Biochemist: The site on this tail terminator, a Salinispora protein, mixes small nonpolar side chains and charged ones on a helix, with a strand and loops alongside. How can a nanobody cover the nonpolar patches while satisfying the polar groups around them?

The target sequence is: MNLTDVMRDIAARLATIDDSWSVYPYPPGTVSAPAAVVSYPDTYTYDATYGRGSDELTLTVALVAGRVHDDSTRDQLSTWLAGTGDTSVKAGLEADEGNYTAFDSIHVAGVEFDTTTIGSNTHMVALVEVRIAGQGGQ

The starting nanobody is: QVKLEESGGGLVQAGGSLRLSCAASGRTDNILAVGWFRQTPGKERELVAAIIWYYDYTHYADSVKGRFTISRDNAKSTVYLQMNSLKPEDTAVYYCAAKEEGSGYSYWGPGTQVTVSS

Folding the sequences together gives this model.
């Protein structure tokens, strides 16, 4: 799999889930909330499966929500992290499996919650674990 | 940066069809998606349809599903909106917009009027 193309294809799909996001196909120096950020893989595995010539990777999509104390922040996270619906990250990324050019399969495995600082404000972040498989040996 | 320009608007009777075009020029290599939005006076712009720049994904608002089709021609850097079975409530100014890396929909065309008469 081509890492640049994988990260860009995920970012492009995220860009069509919620039109209010700034979407970053790689970690930027600064982030404008609300945002979706495709991080570099935690792991990349060559020939990882019993289906030889298939590579796998796991990466994080960071969903940067509103400020911790804003009353709308919980609602933002609820809509993005729902298992179904037009604004669901899991449903959106997985529904188009087979249409991605850079990889063959995608699975949204789970979510962890964290915070990040943007300027002087603390924002909620959902760290979405995404598992991807595709053809090796470009 | 990218420059967008709409064409194809006009007056049409209910039940009729129009095809809008959005020509992109300038820098297009940072585009993630192109959207068609519409706006009626006194209301916020609403997303009507969106298409990913470089692979096959389309999205539609519920109000236009089955009637509108978004497509692209990569060779011409142009995005189309085919609008069929038009209703008076589809009357609006239609804008195309580009969503680039690291931004929201930040680049907009000047808009094209669509008027659907009963």
């Amino acid at each position: 799999m081509n890492l640049t193309d994988v990260m860009r294809d995920i970012a492009a799909r995220l860009a069509t889930i919620d039109d209010s996001w700034s979407v970053y196909p790689y970690p930027p120096g600064t982030v404008s909330a609300p945002a979706a950020v495709v991080s570099y893989p935690d792991t990349y595995t060559y020939d990882a499966t019993y289906g030889r010539g298939s590579d796998e990777l796991t990466l994080t999509v960071a969903l940067v929500a509103g400020r911790v104390h804003d009353d709308s922040t919980r609602d933002q996270l609820s809509t993005w992290l729902a298992g179904t619906g037009d604004t669901s990250v899991k449903a959106g990324l997985e529904a188009d499996e087979g249409n991605y050019t850079a990889f063959d399969s995608i699975h949204v495995a789970g979510v962890e919650f964290d915070t990040t600082t943007i300027g002087s404000n603390t924002h909620m972040v959902a760290l979405v674990e995404v598992r991807i498989a595709g053809q090796g040996g470009q | 940066q990218v420059k967008l320009e709409e064409s194809g608007g006009g007056l049409v009777q209910a039940g009729g069809s129009l095809r809008l075009s959005c020509a992109a020029s300038g820098r297009t290599d940072n585009i993630l998606a192109v959207g068609w939005f519409r706006q009626t006076p006194g209301k916020e712009r609403e997303l009507v349809a969106a298409i990913i720049w470089y692979y096959d994904y389309t999205h539609y608002a519920d109000s236009v599903k089955g009637r509108f089709t978004i497509s692209r021609d990569n060779a011409k850097s142009t995005v189309y909106l085919q609008m069929n079975s038009l209703k008076p409530e589809d009357t609006a100014v239609y804008y195309c917009a580009a969503k680039e890396e690291g931004s929201g929909y930040s680049y907009w065309g000047p808009g094209t009027q669509v008027t659907v008469s009963s």

Structural biologist: We can follow candidates one by one, comparing each with the baseline, the best design so far. Every structure and binding effect here is a computer prediction, not a measurement. Numbering runs sequentially along each chain, with no antibody scheme.

Biochemist: What does K99->Y do in the binder's CDR3?

Structural biologist: It is predicted to boost binding greatly. The lysine lies against target A15 and hydrogen-bonds to the backbone of A15, D18 and W21. Tyrosine keeps the A15 and W21 contacts and adds both packing and a backbone hydrogen bond at V23. Binder G102 also gains hydrogen bonds with target S22 and Y24, and binder L32 reaches target A11. The ring probably suits this spot because it covers nonpolar surface while its hydroxyl satisfies backbone. This becomes the baseline.

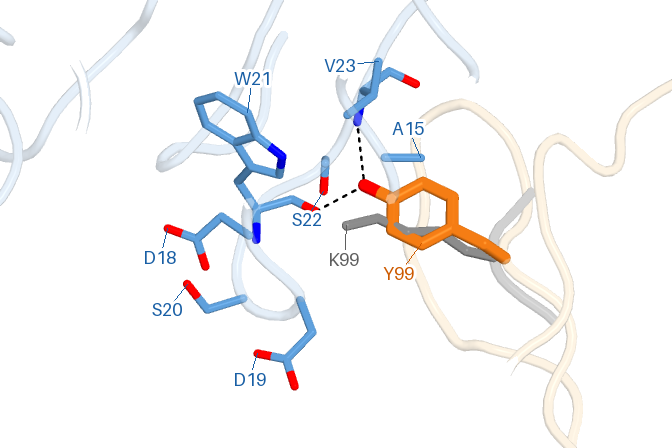
K99->Y near target A15, W21 and V23, with the old side chain gray, the new one orange and target residues blue. Only one of the repeated predictions is pictured each time, with dashes for its possible hydrogen bonds; the description keeps to bonds found in a majority of the models.

Biochemist: And L32->Y, in CDR1?

Structural biologist: That comes out ahead in the prediction and is carried forward. Both side chains cover target A11, A12 and A15, but tyrosine reaches P25 instead of V23. Elsewhere, binder F37, A50 and H59 meet target D19, T16 and D86, respectively, while binder Y57 loses its hydrogen bond to target R13. The benefit may come from this wider resettling as much as from the ring.

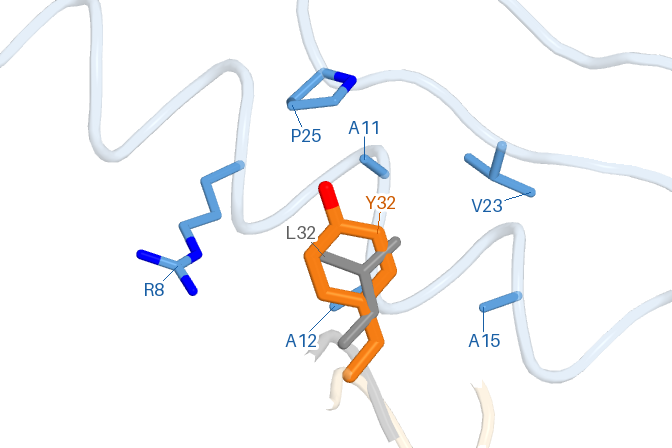
L32->Y with target A11, A12, A15, V23 and P25.

Biochemist: What happens with Y99->K on this baseline?

Structural biologist: A far weaker binder is expected, so tyrosine stays. With lysine there is no reliable model of the complex, and thus no new contacts to read. The result fits the idea that the ring's hold on target A15, W21 and V23 anchors the interface.

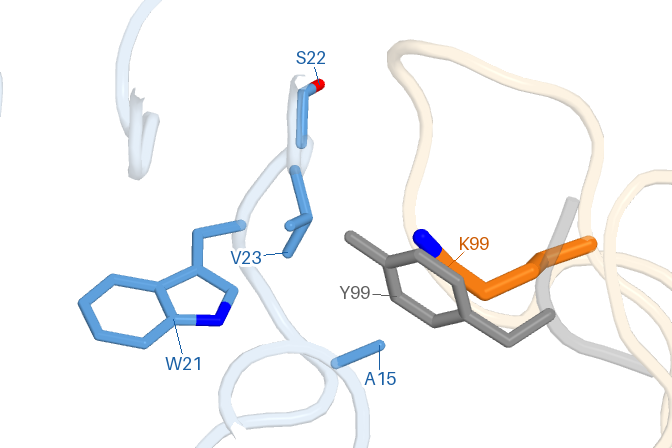
Y99->K beside target A15, W21, S22 and V23.

Biochemist: How about Y32->L/I52->A/Y55->G, across CDR1 and CDR2?

Structural biologist: Together they are predicted to be advantageous, and they form the new baseline. Leucine returns to target V23. Alanine keeps target A12 and gives up isoleucine's packing on R13 and T16, forming a backbone hydrogen bond with T16 instead. Glycine only grazes target N99, whereas the tyrosine touched D9, N99 and Y100 and hydrogen-bonded to the D9 backbone. Binder E101 gains a hydrogen bond to target Y26. Less bulk may let CDR2 settle more comfortably against the helix, but no single substitution can take the credit.

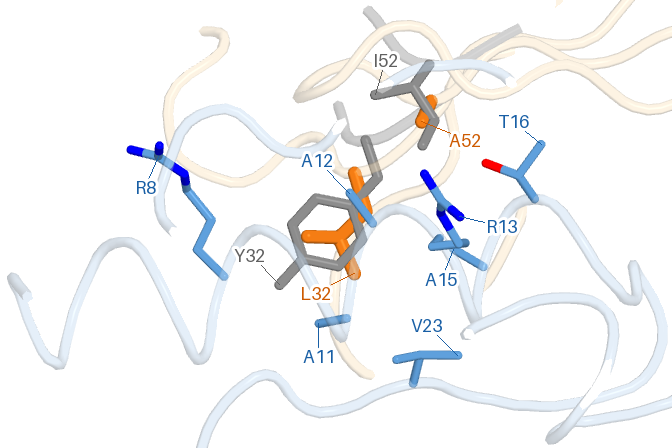
Y32->L/I52->A near target A11, A12, R13, A15, T16 and V23.

Biochemist: What does G55->Q give?

Structural biologist: It falls far behind in the prediction. Glutamine adds packing and a hydrogen bond at target D9, which glycine does not reach, but binder Y54 comes off target A12. I infer that a side chain here disturbs the loop more than its contacts repay. Glycine stays.

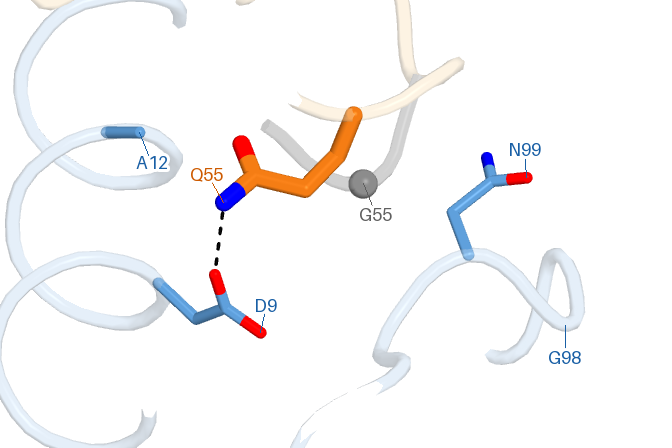
G55->Q with target D9, A12 and N99.

Biochemist: And A52->M, in the same loop?

Structural biologist: That is predicted to diminish binding sharply, so alanine is kept. Methionine spreads over target D9, A12, R13 and T16, but the backbone hydrogen bond with T16 goes, as does binder Y54's contact with A12. The long side chain may prop the loop away from the helix.

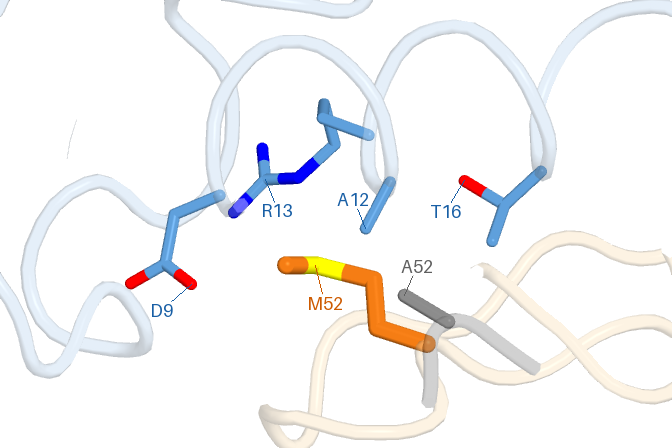
A52->M against target D9, A12, R13 and T16.

Biochemist: What about G102->L in CDR3?

Structural biologist: It is predicted to be very damaging and is dropped. The backbone pairing with target V23 survives, and leucine adds packing on Y24. However, binder E101 loses its hydrogen bond to target Y26, and framework L47 leaves target D19. Those changes hardly explain so large a penalty. Perhaps glycine lets the loop lie along the strand without strain.

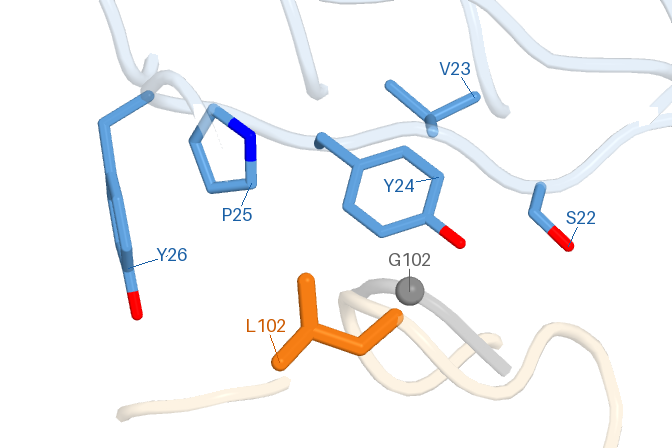
G102->L along target S22, V23, Y24, P25 and Y26.

Biochemist: How does Y54->E fare in CDR2?

Structural biologist: It is expected to be a weaker binder, and the baseline stands. Tyrosine rests on target R8 and A12, while glutamate merely brushes R8, D9 and A12. Binder D29 and I31 gain backbone hydrogen bonds with R8, and the bond from binder E101 to target Y26 disappears. The lost ring packing is the likely cost.

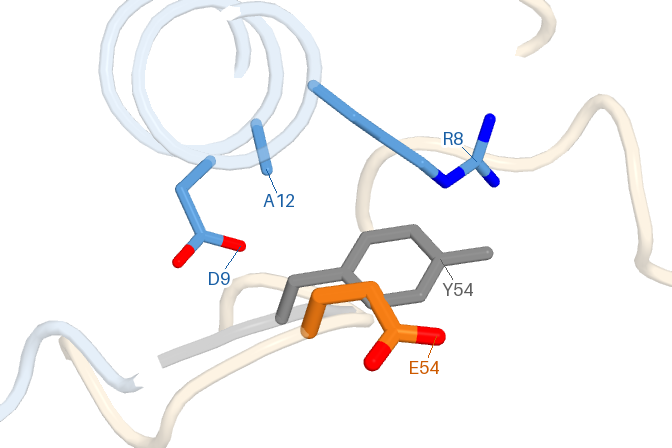
Y54->E near target R8, D9 and A12.

Biochemist: What comes of G55->Y/Y57->L/Y99->K?

Structural biologist: The combination comes out far behind in the prediction and is not kept. Tyrosine at 55 hydrogen-bonds to target D9 and touches A12 and T101. Leucine at 57 keeps target R13 and trades T16 for N99 and Y100. Lysine at 99 holds target A15 and W21 but gives up V23. Binder L32 also leaves target A11 and A12, and binder Y54 leaves R8. Lysine is a suspect, given its earlier showing, but the blame cannot be divided.

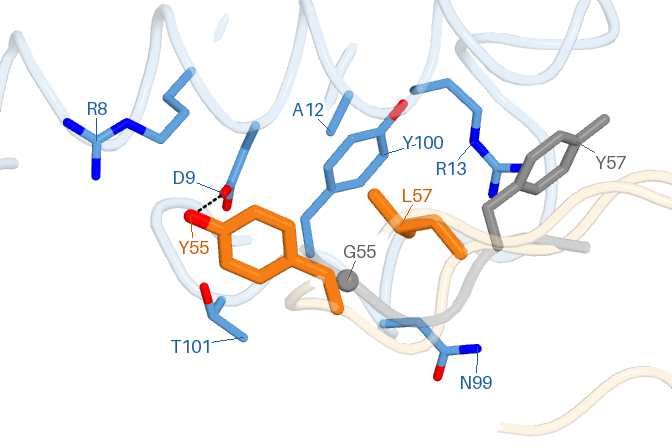
G55->Y/Y57->L with target D9, A12, R13, N99, Y100 and T101.

Biochemist: And G55->D/Y57->L/G102->L?

Structural biologist: A much weaker binder is expected, leaving the baseline unchanged. Aspartate forms a salt bridge with target R13, and leucine at 57 touches target R13 and G92. Leucine at 102 lies on target Y24 and Y26, without the backbone pairing to V23. Binder Y54 again loses target A12. Replacing both glycines may distort both loops, though the individual effects are not separated.

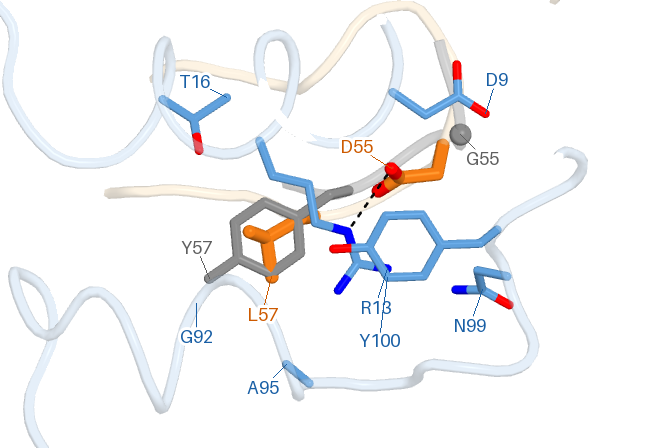
G55->D/Y57->L near target R13, T16, G92 and N99.

Biochemist: What is the result for Y54->D?

Structural biologist: It is predicted to diminish binding and is set aside. Aspartate makes a salt bridge with target R8, replacing the ring's packing on R8 and A12. The surrounding contacts shift much as they do with glutamate. An exposed ion pair competes with water, so it may be worth less than the surface the ring covers.

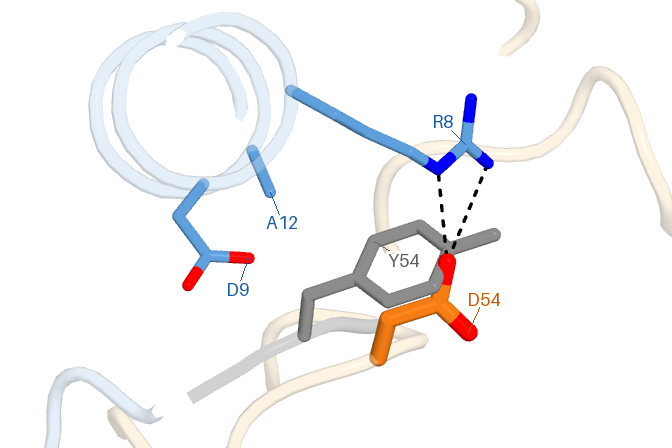
Y54->D beside target R8, D9 and A12.

Biochemist: And the opposite charge, Y54->K?

Structural biologist: That also comes out behind in the prediction. Lysine loses the ring's packing and puts a positive charge near target R8, although binder E101 now forms a salt bridge with that arginine. Since both signs of charge do worse, the missing ring is a better shared explanation than repulsion. Tyrosine remains.

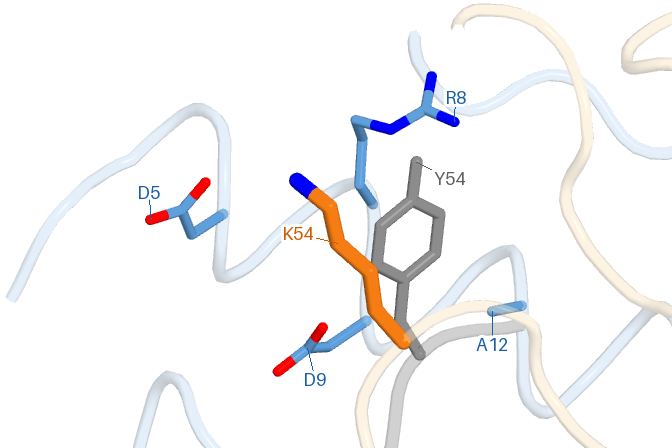
Y54->K with target D5, R8, D9 and A12.

Biochemist: What does G55->P do to CDR2?

Structural biologist: The predicted effect is severely damaging, and it is discarded. Proline touches target D9, N99 and Y100, much more than glycine does, while binder Y57 slips off target T16. Proline restricts the backbone, which may exclude a shape that glycine adopts easily.

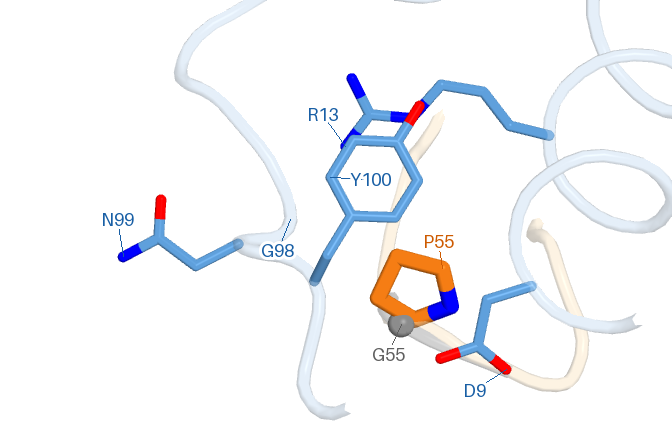
G55->P near target D9, N99 and Y100.

Biochemist: How does Y57->L do by itself?

Structural biologist: It is expected to be a stronger binder and becomes the baseline. Tyrosine lies on target R13 and T16. Leucine keeps R13 and turns toward D96, N99 and Y100. Its neighbor, binder D56, now packs and forms backbone hydrogen bonding with target N99, and binder F37 regains target D19, though binder E101 lets go of target Y26. The compact, branched side chain seems to draw CDR2 closer to this part of the site. The earlier combinations containing it therefore probably suffer from their other substitutions.

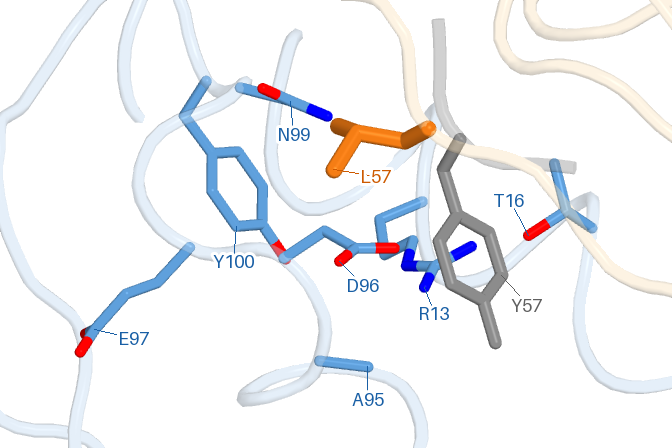
Y57->L among target R13, T16, D96, N99 and Y100.

Biochemist: What about S103->R in CDR3?

Structural biologist: It is predicted to be tolerated, with essentially no change, so serine stays. Either residue only skims target S22. Binder G102 loses its hydrogen bond with S22 at no evident cost. The side chain at 103 probably faces mostly solvent.

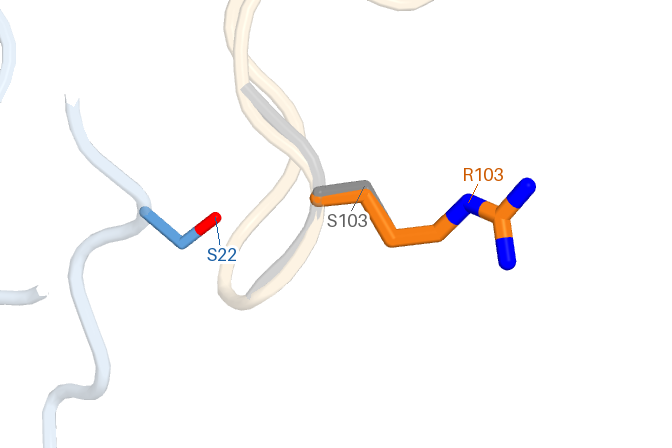
S103->R beside target S22.

Biochemist: And L32->F/Y54->F/D56->Y?

Structural biologist: Binding is predicted to diminish steeply, and none of them is kept. No trustworthy placement of the binder emerges. The substitutions alter the leucine covering the target's alanines and V23, the tyrosine on target R8 and A12, and the aspartate against target N99. Which one matters most is unresolved.

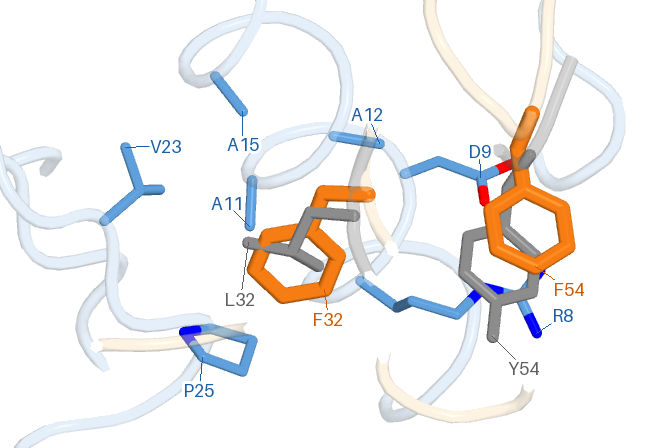
L32->F/Y54->F with target R8, A11, A12, A15 and V23.

Biochemist: What happens with G55->S?

Structural biologist: It comes out behind in the prediction, so glycine is retained. Serine, like glycine, makes only glancing contact around target N99 and T101. Binder Y54 gains a backbone hydrogen bond with target T101 but leaves A12, binder A33 leaves target A15, and binder D56 loses a hydrogen bond with target N99. Even a small side chain appears to shift the loop.

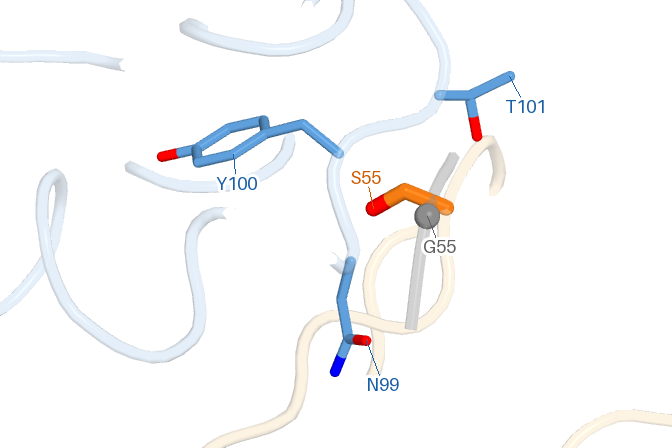
G55->S near target N99, Y100 and T101.

Biochemist: And E101->Q in CDR3?

Structural biologist: The prediction is about level, and the baseline keeps glutamate. Both side chains rest against target P25, suggesting that the charge matters little here.

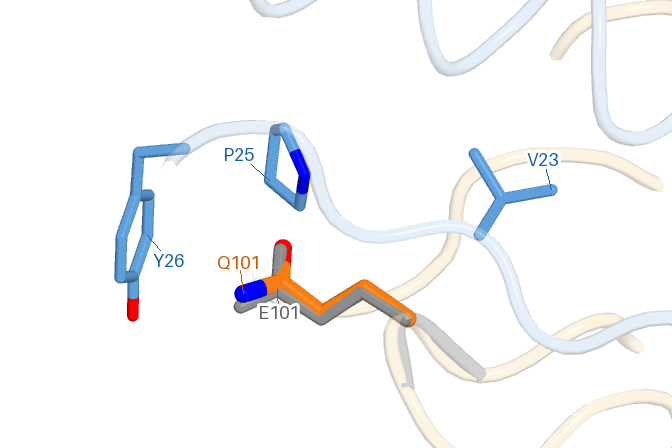
E101->Q with target V23, P25 and Y26.

Biochemist: Which design is best overall?

Structural biologist: The one carrying I52->A/Y55->G/Y57->L/K99->Y. It is expected to be a far stronger binder than the starting nanobody, and its interface is modelled with confidence.

Its sequence is: QVKLEESGGGLVQAGGSLRLSCAASGRTDNILAVGWFRQTPGKERELVAAIAWYGDLTHYADSVKGRFTISRDNAKSTVYLQMNSLKPEDTAVYYCAAYEEGSGYSYWGPGTQVTVSS

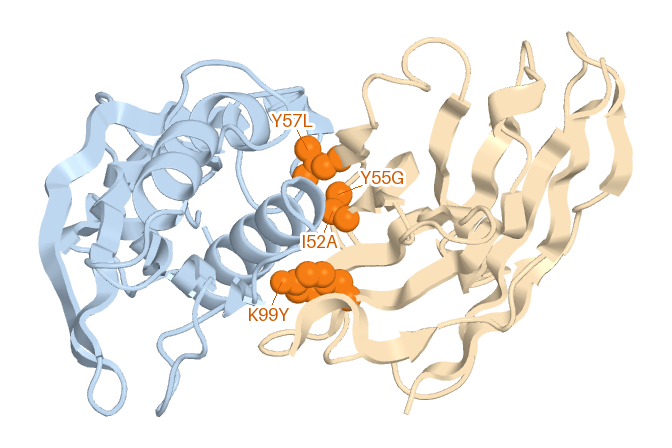
The whole final complex, with the target pale blue, the binder pale orange and the side chains that differ from the start as orange spheres.

Biochemist: So what does this target want from a binder?

Structural biologist: The predictions favor nonpolar cover over target A11, A12, A15 and V23, combined with hydrogen bonds to exposed backbone. Tyrosine at binder 99 supplies both and has the strongest support. Leucine at binder 32 shares that patch, though tyrosine also does well there. Binder 54 is best served by its tyrosine ring on target R8 and A12, and binder 57 by leucine between target R13 and Y100, with binder D56 pairing against target N99.

They also favor small residues where the loops approach closely: alanine at binder 52, and glycine at 55 and 102, the latter pairing with the backbone of target V23. Binder 101 and 103 tolerate the polar replacements examined. The choices to avoid are lysine at 99, a charge at 54, methionine at 52 and side chains in place of those glycines. In these models, an added contact or salt bridge often fails to pay for disturbing the fit around it.